# Reading an Antibody Interface: An Fv on a DUF4248 Domain

## The surface being covered

The target is a DUF4248 domain-containing protein from Bacteroides pyogenes; the sequence shown may be one domain of it. The binder, an antibody Fv, covers a mostly helical surface. At its centre runs a small greasy strip: Ala44, Val45, Ala48 and Ala52. Charged residues flank it, with Lys42, Arg47, Glu49 and Glu51 close by and Arg35 and Asp39 further along. Lys72, His73 and Trp74 form a separate edge, and Asn43 sits in a loop.

Prefixes H: and L: mark the binder's heavy and light chains; residues without a prefix belong to the target. Numbering simply runs along each chain as shown. Structures and outcomes alike are computed; no laboratory affinity measurement supports them.

Target: MKTLTTYEINGFKPFSELAKEYFPNYATTSASAKRMRKDIQKNAVLRAELEAAHYTMQTTMLSPEMQRIIYKHWGMPKMRLALT

Starting binder, the first baseline: VH: DVQLQESGPSLVKPSQTLSLTCSVTGDSITSGIWSWIRKFPGNRLEYMGFVSQLGKANYNPSLKSRISITRDTSKNQYYLDLNSVTTEDTATYYCANLLKGYWGQGTLVTVSA VL: DIVLTQSPATLSVTPGNSVSLSCRASQSVRNALHWYQQKSHESPRLLIKYASTRASGIPSRFSGSGSGTDFTLSINSVETEDFGMYFCQQQFGNLLTFGGGTKLEIK

Predicted complex (target, then binder):
């Protein structure tokens, strides 16, 4: 049984959803997603691990393994209290 | 147990190519990111580059014109070639998988005429 | 390049006392900061990965904290085996870099 963290991993998660959690200050979810893809490209080790987990620039749904890799490198997103 | 072992010459003349091999046992080199790091006299560590799980290399820009990191998955080995060395390349060279915490014992390479 | 600045350069401590070692990054590395110990004539040994997670087999007296640009390695009740060099290393940028190190020595 994997150890659950503040962010639970429950199957696949939309890329744009996680991008909004990491980059909430953009006007659109699409802008947050563009920023997140750019930051992944700039991080050599994160990019290499995600590619091995089959991530591409066209990935719209993050597998559980992709999510674990991202949380490992960036830490959990700083969530605002959003009553969710 | 996972073991990494560097091998190659301990003395290289200036302008030559420094070539090292890392032999990996206990893990597959296709299952991680495999790095070369060097330590200069005075305890300064420099990251040189890696080869990824997919065989792609990433290099320190300061070395980019002189460095090559390649692998041979059938031998479970990966390699460092550093061209046109000078005495400033004298260092202890380590192979490592930083994400898993594996390091070789290191090999001192002296560049001297 | 992301520069990691470690302070102090040398830290003298009597065994049994506790210490904190600092690593400051020139820009945010989020959680991708690791700590290594290296004793004379040995390979580096991973102590803390991803800012605060102890590597396998590392005693609980070692702990890491921080995120972004400011990171701390704490050693509670330093033992004689703990003396040596300590390096931070970031894994956020396109080039991985190490700090200049802190030498932990007996007072």
């Amino acid at each position: 049984m994997k150890t659950l963290t503040t962010y639970e991993i429950n199957g696949f998660k939309p890329f744009s959803e996680l991008a909004k959690e990491y980059f909430p200050n953009y006007a659109t979810t699409s802008a947050s997603a563009k920023r997140m893809r750019k930051d992944i490209q700039k991080n050599a080790v994160l990019r290499a691990e995600l590619e091995a987990a089959h991530y591409t620039m066209q990935t719209t749904m993050l597998s559980p393994e992709m999510q674990r890799i991202i949380y490992k490198h960036w830490g959990m997103p700083k969530m605002r209290l959003a009553l969710t | 147990d996972v073991q990494l072992q560097e091998s190659g010459p301990s003395l290289v003349k200036p302008s030559q190519t420094l070539s090292l091999t890392c032999s990996v046992t206990g893990d597959s080199i296709t299952s991680g990111i495999w790095s070369w790091i060097r330590k200069f006299p005075g305890n300064r560590l420099e990251y040189m580059g890696f080869v990824s799980q997919l065989g792609k290399a990433n290099y320190n820009p300061s070395l980019k014109s002189r460095i090559s990191i390649t692998r041979d998955t059938s031998k479970n080995q990966y390699y460092l070639d550093l061209n046109s060395v000078t005495t400033e390349d004298t260092a202890t060279y380590y192979c490592a998988n930083l994400l898993k915490g594996y390091w070789g014992q290191g090999t001192l390479v002296t560049v001297s005429a | 390049d992301i520069v990691l600045t470690q302070s102090p350069a040398t830290l003298s401590v009597t065994p049994g006392n506790s210490v904190s070692l600092s690593c400051r990054a020139s820009q945010s590395v989020r959680n991708a900061l690791h700590w290594y110990q290296q004793k004379s004539h040995e390979s580096p040994r991973l102590l803390i990965k991803y800012a605060s997670t102890r590597a396998s087999g590392i005693p609980s007296r070692f702990s890491g904290s921080g995120s972004g640009t400011d990171f701390t390695l704490s050693i509670n009740s330093v033992e004689t085996e703990d003396f040596g060099m300590y390096f931070c290393q970031q894994q956020f940028g396109n080039l991985l870099t190490f700090g200049g190190g802190t030498k932990l020595e007996i007072k």

## The Trp74 edge and the heavy chain's Phe50

Would you kindly say whether the L:R30Q + L:Y50R + L:N94D candidate is predicted to bind more tightly or more loosely than the baseline? In the baseline, L:Arg30 lies against Trp74 but close to the like-charged Arg35. L:Tyr50 rests on Lys72, and L:Asn94 hydrogen-bonds to Arg47 and, through its backbone, to Lys42.

Result: More loosely, by prediction, so the baseline stays. L:Gln30 hydrogen-bonds to Asp39 but gives up Trp74. L:Arg50 reaches His73, Trp74 and Gly75, and L:Asp94 forms a salt bridge with Arg47. Nearby, L:Phe92 and L:Gly93 lose backbone hydrogen bonds to Asn43 and Ala44, which may outweigh the new contacts.

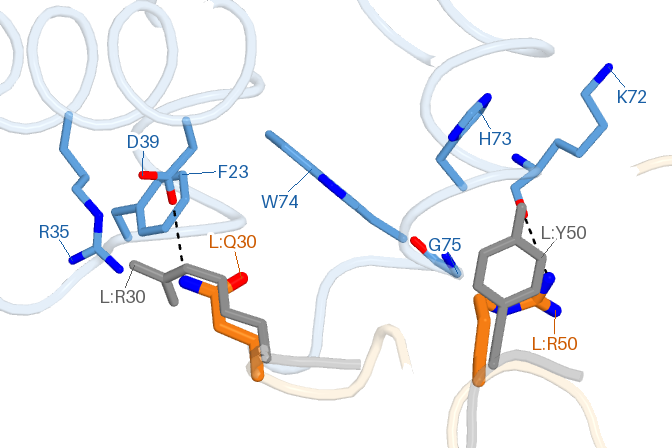
Close-up of L:Y50R and L:R30Q near Arg35, Asp39, Lys72 and Trp74, with the old binder laid onto the new pose; old side chains are gray, new ones orange and target residues blue. Dashes in these pictures mark polar contacts in a single prediction; the text goes by what most predictions agree on, which may be fewer bonds.

Rank H:F50Y + L:N31T against the baseline: which is predicted to bind more strongly? H:Phe50 sits on Ala44 and Ala48, while L:Asn31 only grazes the Lys72–Gly75 edge.

Result: The baseline, by a wide predicted margin, and it is kept. The model cannot place either new residue reliably, so contacts do not explain the result. One inference is that tyrosine's added hydroxyl suits the greasy alanines poorly, but L:N31T may contribute too.

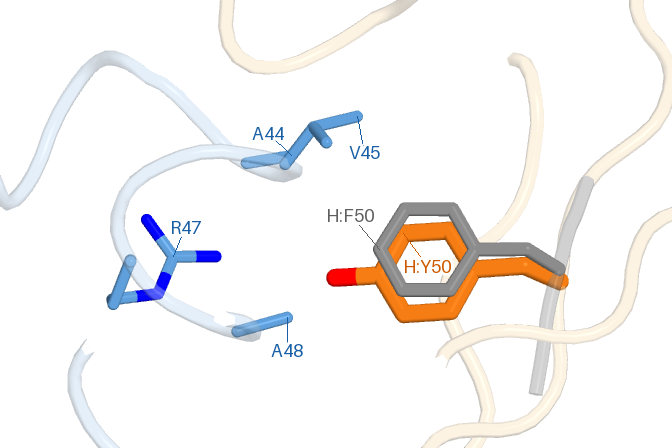
Close-up of H:F50Y beside Ala44, Val45, Arg47 and Ala48, with the variant laid onto the earlier design's pose.

True or false: the L:R30H + L:A32M + L:Y50I candidate is predicted to bind less tightly than the baseline. L:Arg30 lies against Trp74, L:Ala32 brushes His73, and L:Tyr50 covers Lys72.

Result: True, and much less tightly; the baseline stays. L:Met32 gains a firmer contact with His73, but L:His30 merely skims Trp74 and L:Ile50 merely skims Lys72. Isoleucine has no aromatic ring to spread over the lysine, a plausible part of the loss, though the three substitutions cannot be separated.

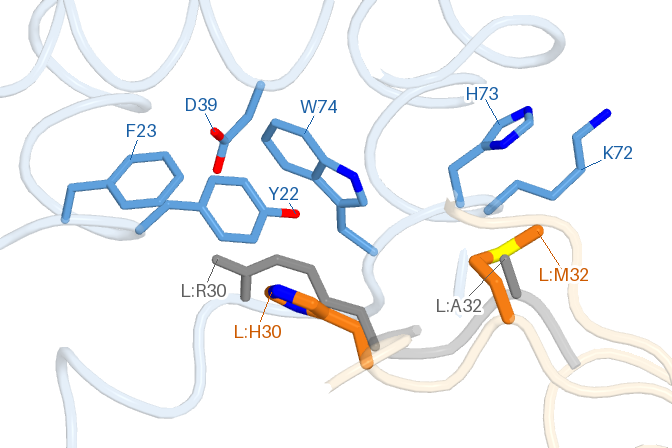
Close-up of L:R30H and L:A32M near Asp39, Lys72, His73 and Trp74.

## Glu51, Val45 and the heavy chain's third loop

True or false: relative to the baseline, H:K56L + L:N94R + L:L96V is predicted to favor binding. H:Lys56 forms a salt bridge with Glu51, L:Asn94 bonds to Lys42 and Arg47, and L:Leu96 rests on Val45.

Result: False; it is predicted to disfavor binding, and the baseline stays. H:Leu56 finds no lasting contact, L:Arg94 keeps only the backbone bond to Lys42, and the shorter L:Val96 scarcely meets Val45. Uncharged leucine cannot pair with Glu51, and arginine brings positive charge towards Arg47; either may contribute.

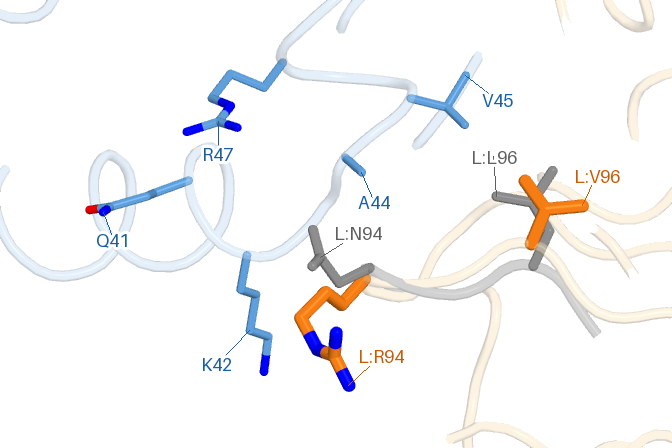
Close-up of L:N94R and L:L96V near Lys42, Ala44, Val45 and Arg47.

Is the H:S52K + H:L99Y + L:F92S candidate predicted to bind more tightly or more loosely than the baseline? H:Ser52 just meets Ala48, H:Leu99 rests on Val45 and Glu49, and L:Phe92 uses its backbone to hydrogen-bond to Asn43.

Result: More loosely, it is predicted, so the baseline is unchanged. H:Lys52 pairs with Glu51 but sits near the like-charged Arg47, and H:Lys56 loses its own salt bridge to Glu51. H:Tyr99 leaves Val45 for a faint touch on Lys72. L:Ser92 keeps the backbone bond. One salt bridge seems to be swapped for another while greasy contact is lost.

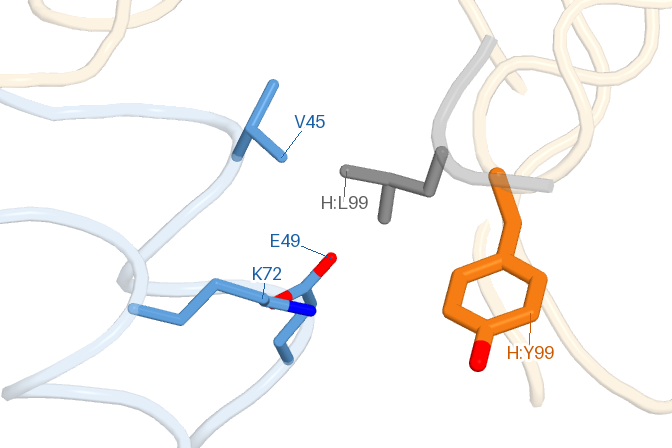
Close-up of H:L99Y near Val45, Glu49 and Lys72.

Rank H:I33M + H:S52F + H:L99H against the baseline: which is predicted to bind more strongly? H:Ile33 covers Val45 and Ala48, H:Ser52 just meets Ala48, and H:Leu99 lies on Val45 and Glu49.

Result: The baseline, by a large predicted margin; it carries on. None of the three new side chains has a reliable modelled position, so the contacts offer no explanation. Bulkier side chains at H:33 and H:52 may crowd the small alanines, but that is only an inference.

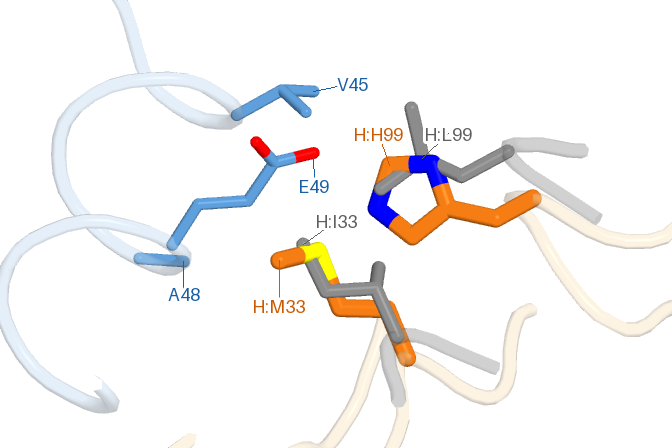
Close-up of H:I33M and H:L99H near Val45, Ala48 and Glu49.

True or false: the H:K56Y + H:N58F + H:L99I candidate is predicted to bind less tightly than the baseline. H:Lys56 pairs with Glu51, H:Asn58 grazes Ala44 and Arg47, and H:Leu99 touches Val45 and Glu49.

Result: True, so the baseline stays. H:Tyr56 hydrogen-bonds to Glu51, H:Phe58 settles on Ala44, and H:Ile99 keeps both of leucine's contacts. Yet L:Asn94 loses Arg47 and L:Gly93 loses Ala44. Replacing a full charge pair at Glu51 with a neutral hydrogen bond may also cost something.

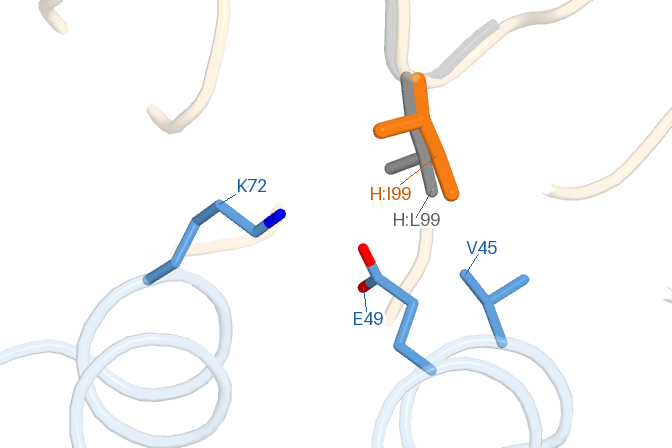
Close-up of H:L99I near Val45, Glu49 and Lys72.

## Ala44, Asn43 and the light chain's third loop

True or false: relative to the baseline, H:F50M + L:Y50W + L:G93L is predicted to favor binding. H:Phe50 sits on Ala44 and Ala48, L:Tyr50 on Lys72, and L:Gly93 shares a backbone hydrogen bond with Ala44.

Result: False; predicted binding is about equal, and the baseline is retained. H:Met50 keeps Ala44 but not Ala48, while L:Trp50 covers both Lys72 and His73. L:Leu93 loses the backbone bond. Gains and losses may offset, with another nonpolar residue at H:50 and another aromatic at L:50.

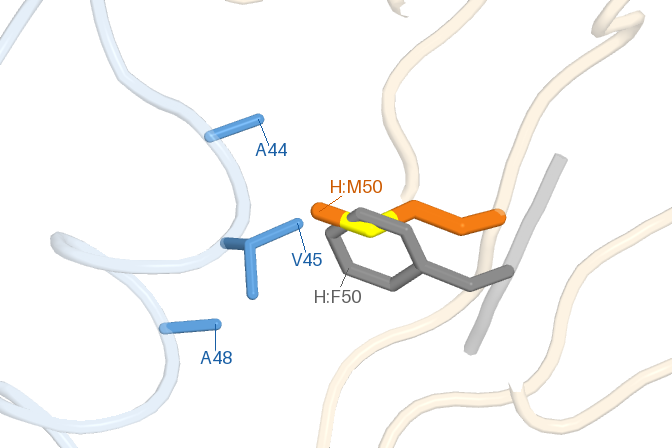
Close-up of H:F50M near Ala44, Val45 and Ala48.

Would the H:L54I + L:G93P candidate be predicted to bind more tightly or more loosely than the baseline? H:Leu54 lies against Glu51, and L:Gly93 shares its backbone bond with Ala44.

Result: More loosely, on prediction; the baseline stays. H:Ile54 moves to Ala52 and L:Pro93 to Lys42, while L:Arg30 gains a salt bridge with Asp39. The bonds to Ala44 and from L:Phe92 to Asn43 disappear. Proline's rigid backbone may fit badly here; loss of the Ala44 bond alone is a weak explanation, since L:Leu93 loses it too.

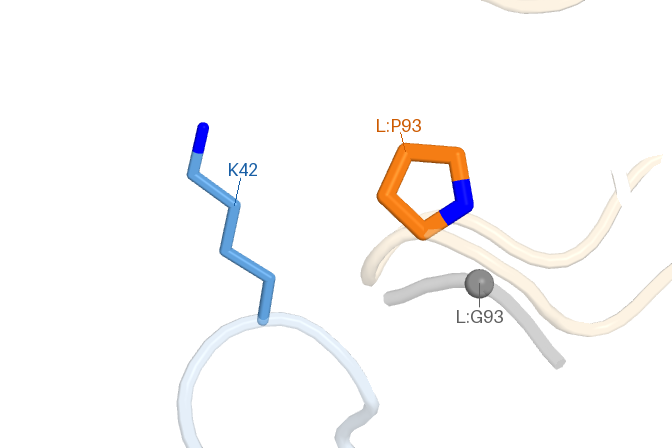
Close-up of L:G93P near Lys42.

Rank H:L54K + L:Q91S + L:F92N against the baseline: which is predicted to bind more strongly? H:Leu54 lies against Glu51, L:Gln91 against Val45, and L:Phe92 offers Asn43 only a backbone bond.

Result: The candidate, and all three substitutions enter the new baseline. L:Asn92 keeps the backbone bond and adds a side-chain hydrogen bond to Asn43, a sensible match of polar partners. H:Lys54 rests on Ala52, L:Ser91 touches Val45 only lightly, and L:Arg30 now pairs with Asp39. Which change matters most is unresolved.

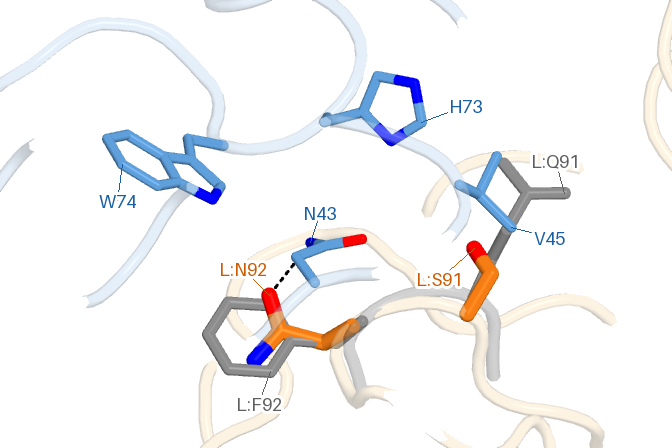
Close-up of L:F92N and L:Q91S near Asn43, Val45, His73 and Trp74.

## The light chain's rim and the strip beneath it

True or false: the H:I33V + H:K54R + L:R30M candidate is predicted to bind less tightly than the baseline. H:Ile33 covers Val45 and Ala48, H:Lys54 rests on Ala52, and L:Arg30 pairs with Asp39 while lying on Trp74.

Result: True; the baseline stays. L:Met30 keeps Trp74 but, being uncharged and nonpolar, cannot replace the link to Asp39. H:Val33 is smaller and only grazes Ala48, and H:Arg54 shifts to Glu51. Any of these may contribute, despite new backbone bonds from L:Asn31 and L:Ala32 to His73.

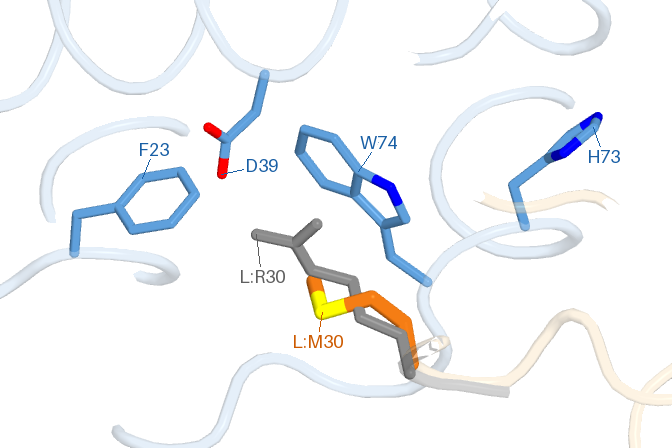
Close-up of L:R30M near Phe23, Asp39, His73 and Trp74.

True or false: relative to the baseline, L:Y50T + L:S91G + L:L96I is predicted to favor binding. L:Tyr50 covers Lys72 and His73, L:Ser91 lightly meets Asn43 and Val45, and L:Leu96 rests on Val45.

Result: False; it is predicted to disfavor binding strongly, and the baseline stays. Small L:Thr50 reaches only Gly75, and L:Ile96 hardly meets Val45. L:Gly91 gains a backbone bond to Asn43, but L:Asn92 loses its side-chain bond there. The missing aromatic ring at L:50 is a likely, unisolated contributor.

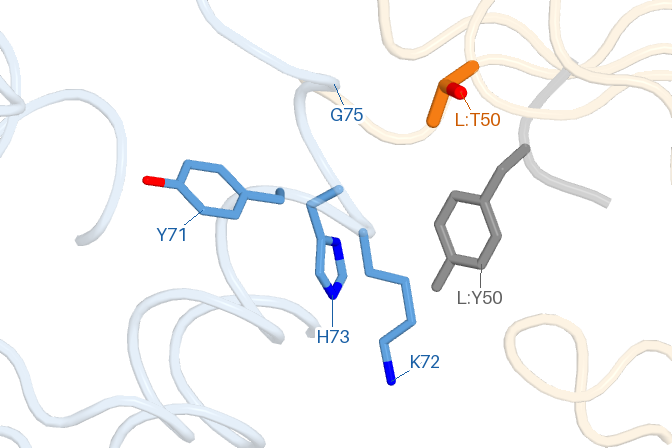
Close-up of L:Y50T near Tyr71, Lys72, His73 and Gly75.

Is the L:G93S + L:N94L candidate predicted to bind more tightly or more loosely than the baseline? L:Gly93 bonds to Ala44 through its backbone; L:Asn94 does the same with Lys42 and also hydrogen-bonds to Arg47.

Result: Much more loosely, by prediction, so neither substitution is kept. The model gives no dependable position for either residue. Leucine's side chain cannot hydrogen-bond to Arg47, which may matter, but the pair leaves the cause open.

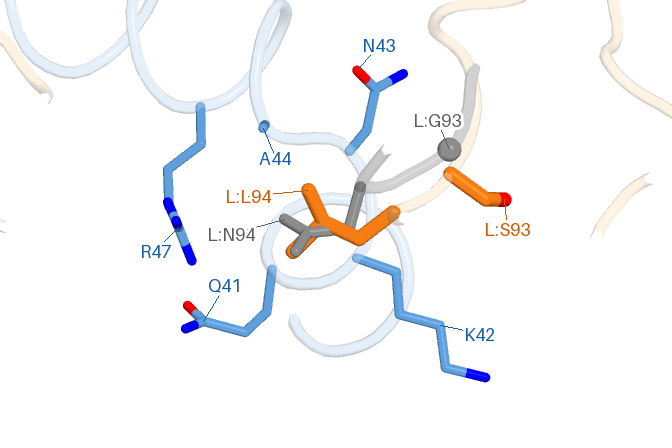
Close-up of L:N94L and L:G93S near Lys42, Asn43, Ala44 and Arg47.

Rank H:L99Q + L:R30Y against the baseline: which is predicted to bind more strongly? H:Leu99 touches Val45 and Glu49. L:Arg30 pairs with Asp39 and lies on Trp74, but has Arg35 nearby.

Result: The candidate, and both substitutions join the baseline. L:Tyr30 hydrogen-bonds to Asp39 and keeps Trp74, without a positive charge near Arg35; that is a plausible advantage. H:Gln99 keeps Val45 but not Glu49, so its share of the gain is unclear.

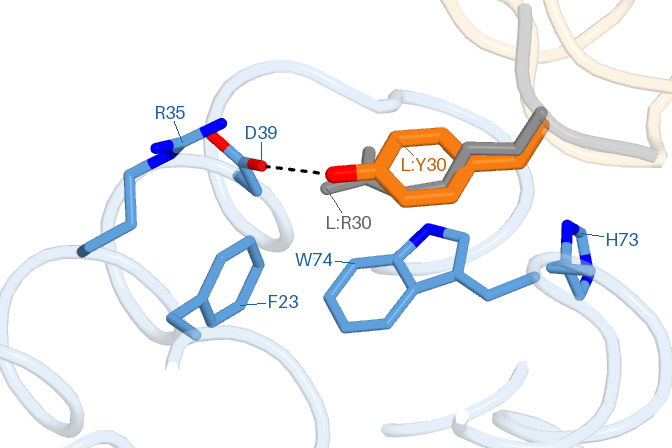
Close-up of L:R30Y near Arg35, Asp39, His73 and Trp74.

True or false: the L:N31L + L:N92E candidate is predicted to bind less tightly than the baseline. L:Asn31 shares a backbone bond with His73 and lies on Trp74; L:Asn92 bonds to Asn43 through both backbone and side chain.

Result: True, so the baseline stays. L:Leu31 turns to Met79 and Leu83, and L:Glu92 pairs with Arg80 while keeping only its backbone bond to Asn43. L:Tyr30 moves away from Asp39 and Trp74. The new contacts apparently do not repay those lost.

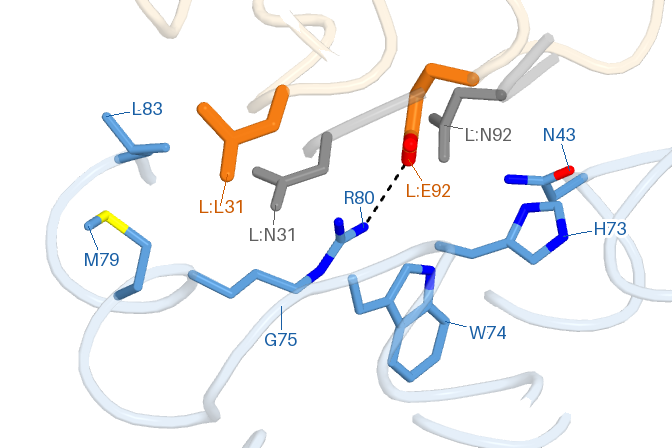
Close-up of L:N92E and L:N31L near Asn43, His73, Trp74, Met79, Arg80 and Leu83.

True or false: relative to the baseline, H:Q53P + H:A57T + L:G93S is predicted to favor binding. H:Gln53 lies on Ala52, H:Ala57 has no lasting contact, and L:Gly93 shares a backbone bond with Ala44.

Result: True, and all three substitutions are carried forward. The edited positions keep essentially the same contacts. The gains are next door: H:Asn58 on Ala44, L:Ser91 on Val45 and L:Asn94 on Lys42, although L:Asn92 loses its backbone bond to Asn43. The contacts do not show which substitution is responsible.

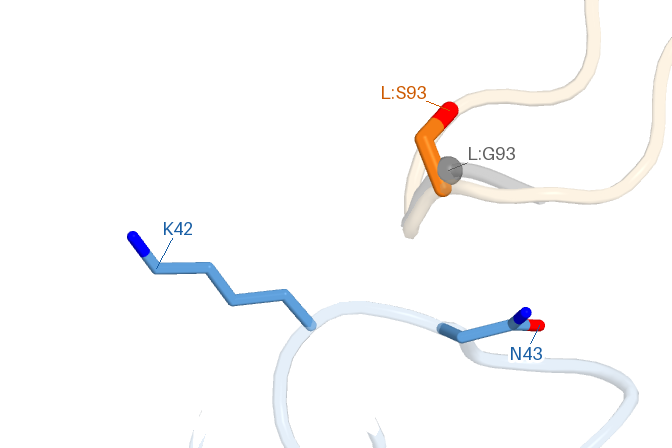
Close-up of L:G93S near Lys42 and Asn43.

## What this target wants from a binder

The overall best design is this last baseline, predicted to bind far better than the starting binder. It carries H:Q53P, H:L54K, H:A57T, H:L99Q, L:R30Y, L:Q91S, L:F92N and L:G93S.

Final binder: VH: DVQLQESGPSLVKPSQTLSLTCSVTGDSITSGIWSWIRKFPGNRLEYMGFVSPKGKTNYNPSLKSRISITRDTSKNQYYLDLNSVTTEDTATYYCANLQKGYWGQGTLVTVSA VL: DIVLTQSPATLSVTPGNSVSLSCRASQSVYNALHWYQQKSHESPRLLIKYASTRASGIPSRFSGSGSGTDFTLSINSVETEDFGMYFCQQSNSNLLTFGGGTKLEIK

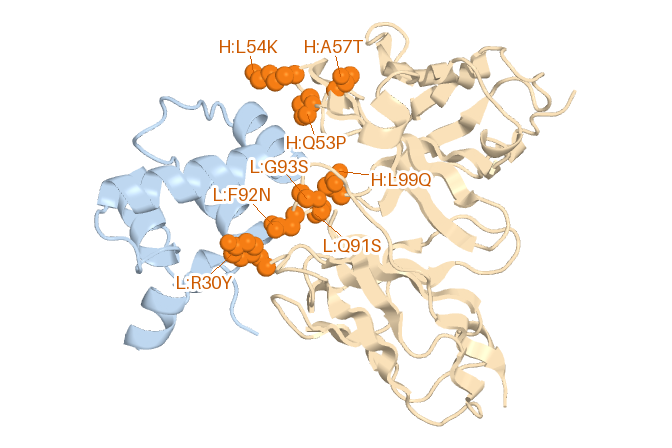
The whole final complex, with the target pale blue, the binder pale orange and the side chains that differ from the start shown as orange spheres.

The predictions favor nonpolar side chains over the strip: H:Ile33, H:Phe50 and L:Leu96. Methionine at H:50 appears tolerable, while tyrosine there, methionine or valine at H:33, and valine or isoleucine at L:96 appear only in weaker candidates. H:99 is less simple: glutamine is accepted, whereas tyrosine, histidine and even isoleucine accompany losses.

At the edges, polarity and charge need partners. H:Lys56 suits Glu51, and leucine or tyrosine there accompanies weaker predictions. L:Asn92 suits Asn43, and L:Asn94 serves Lys42 and Arg47 better than the aspartate, arginine or leucine candidates do. L:30 favors a side chain that meets both Asp39 and Trp74, as tyrosine does. L:50 favors an aromatic over Lys72 and His73.

L:93 depends on its company: serine appears in both a much weaker candidate and a stronger one, while proline appears only in a weaker one. Best avoided, then, are short or ringless side chains at L:50, unpaired charge beside Arg35 or Arg47, and new contacts that pull neighbours off their partners. Because most substitutions come in groups, these are leanings, not isolated effects.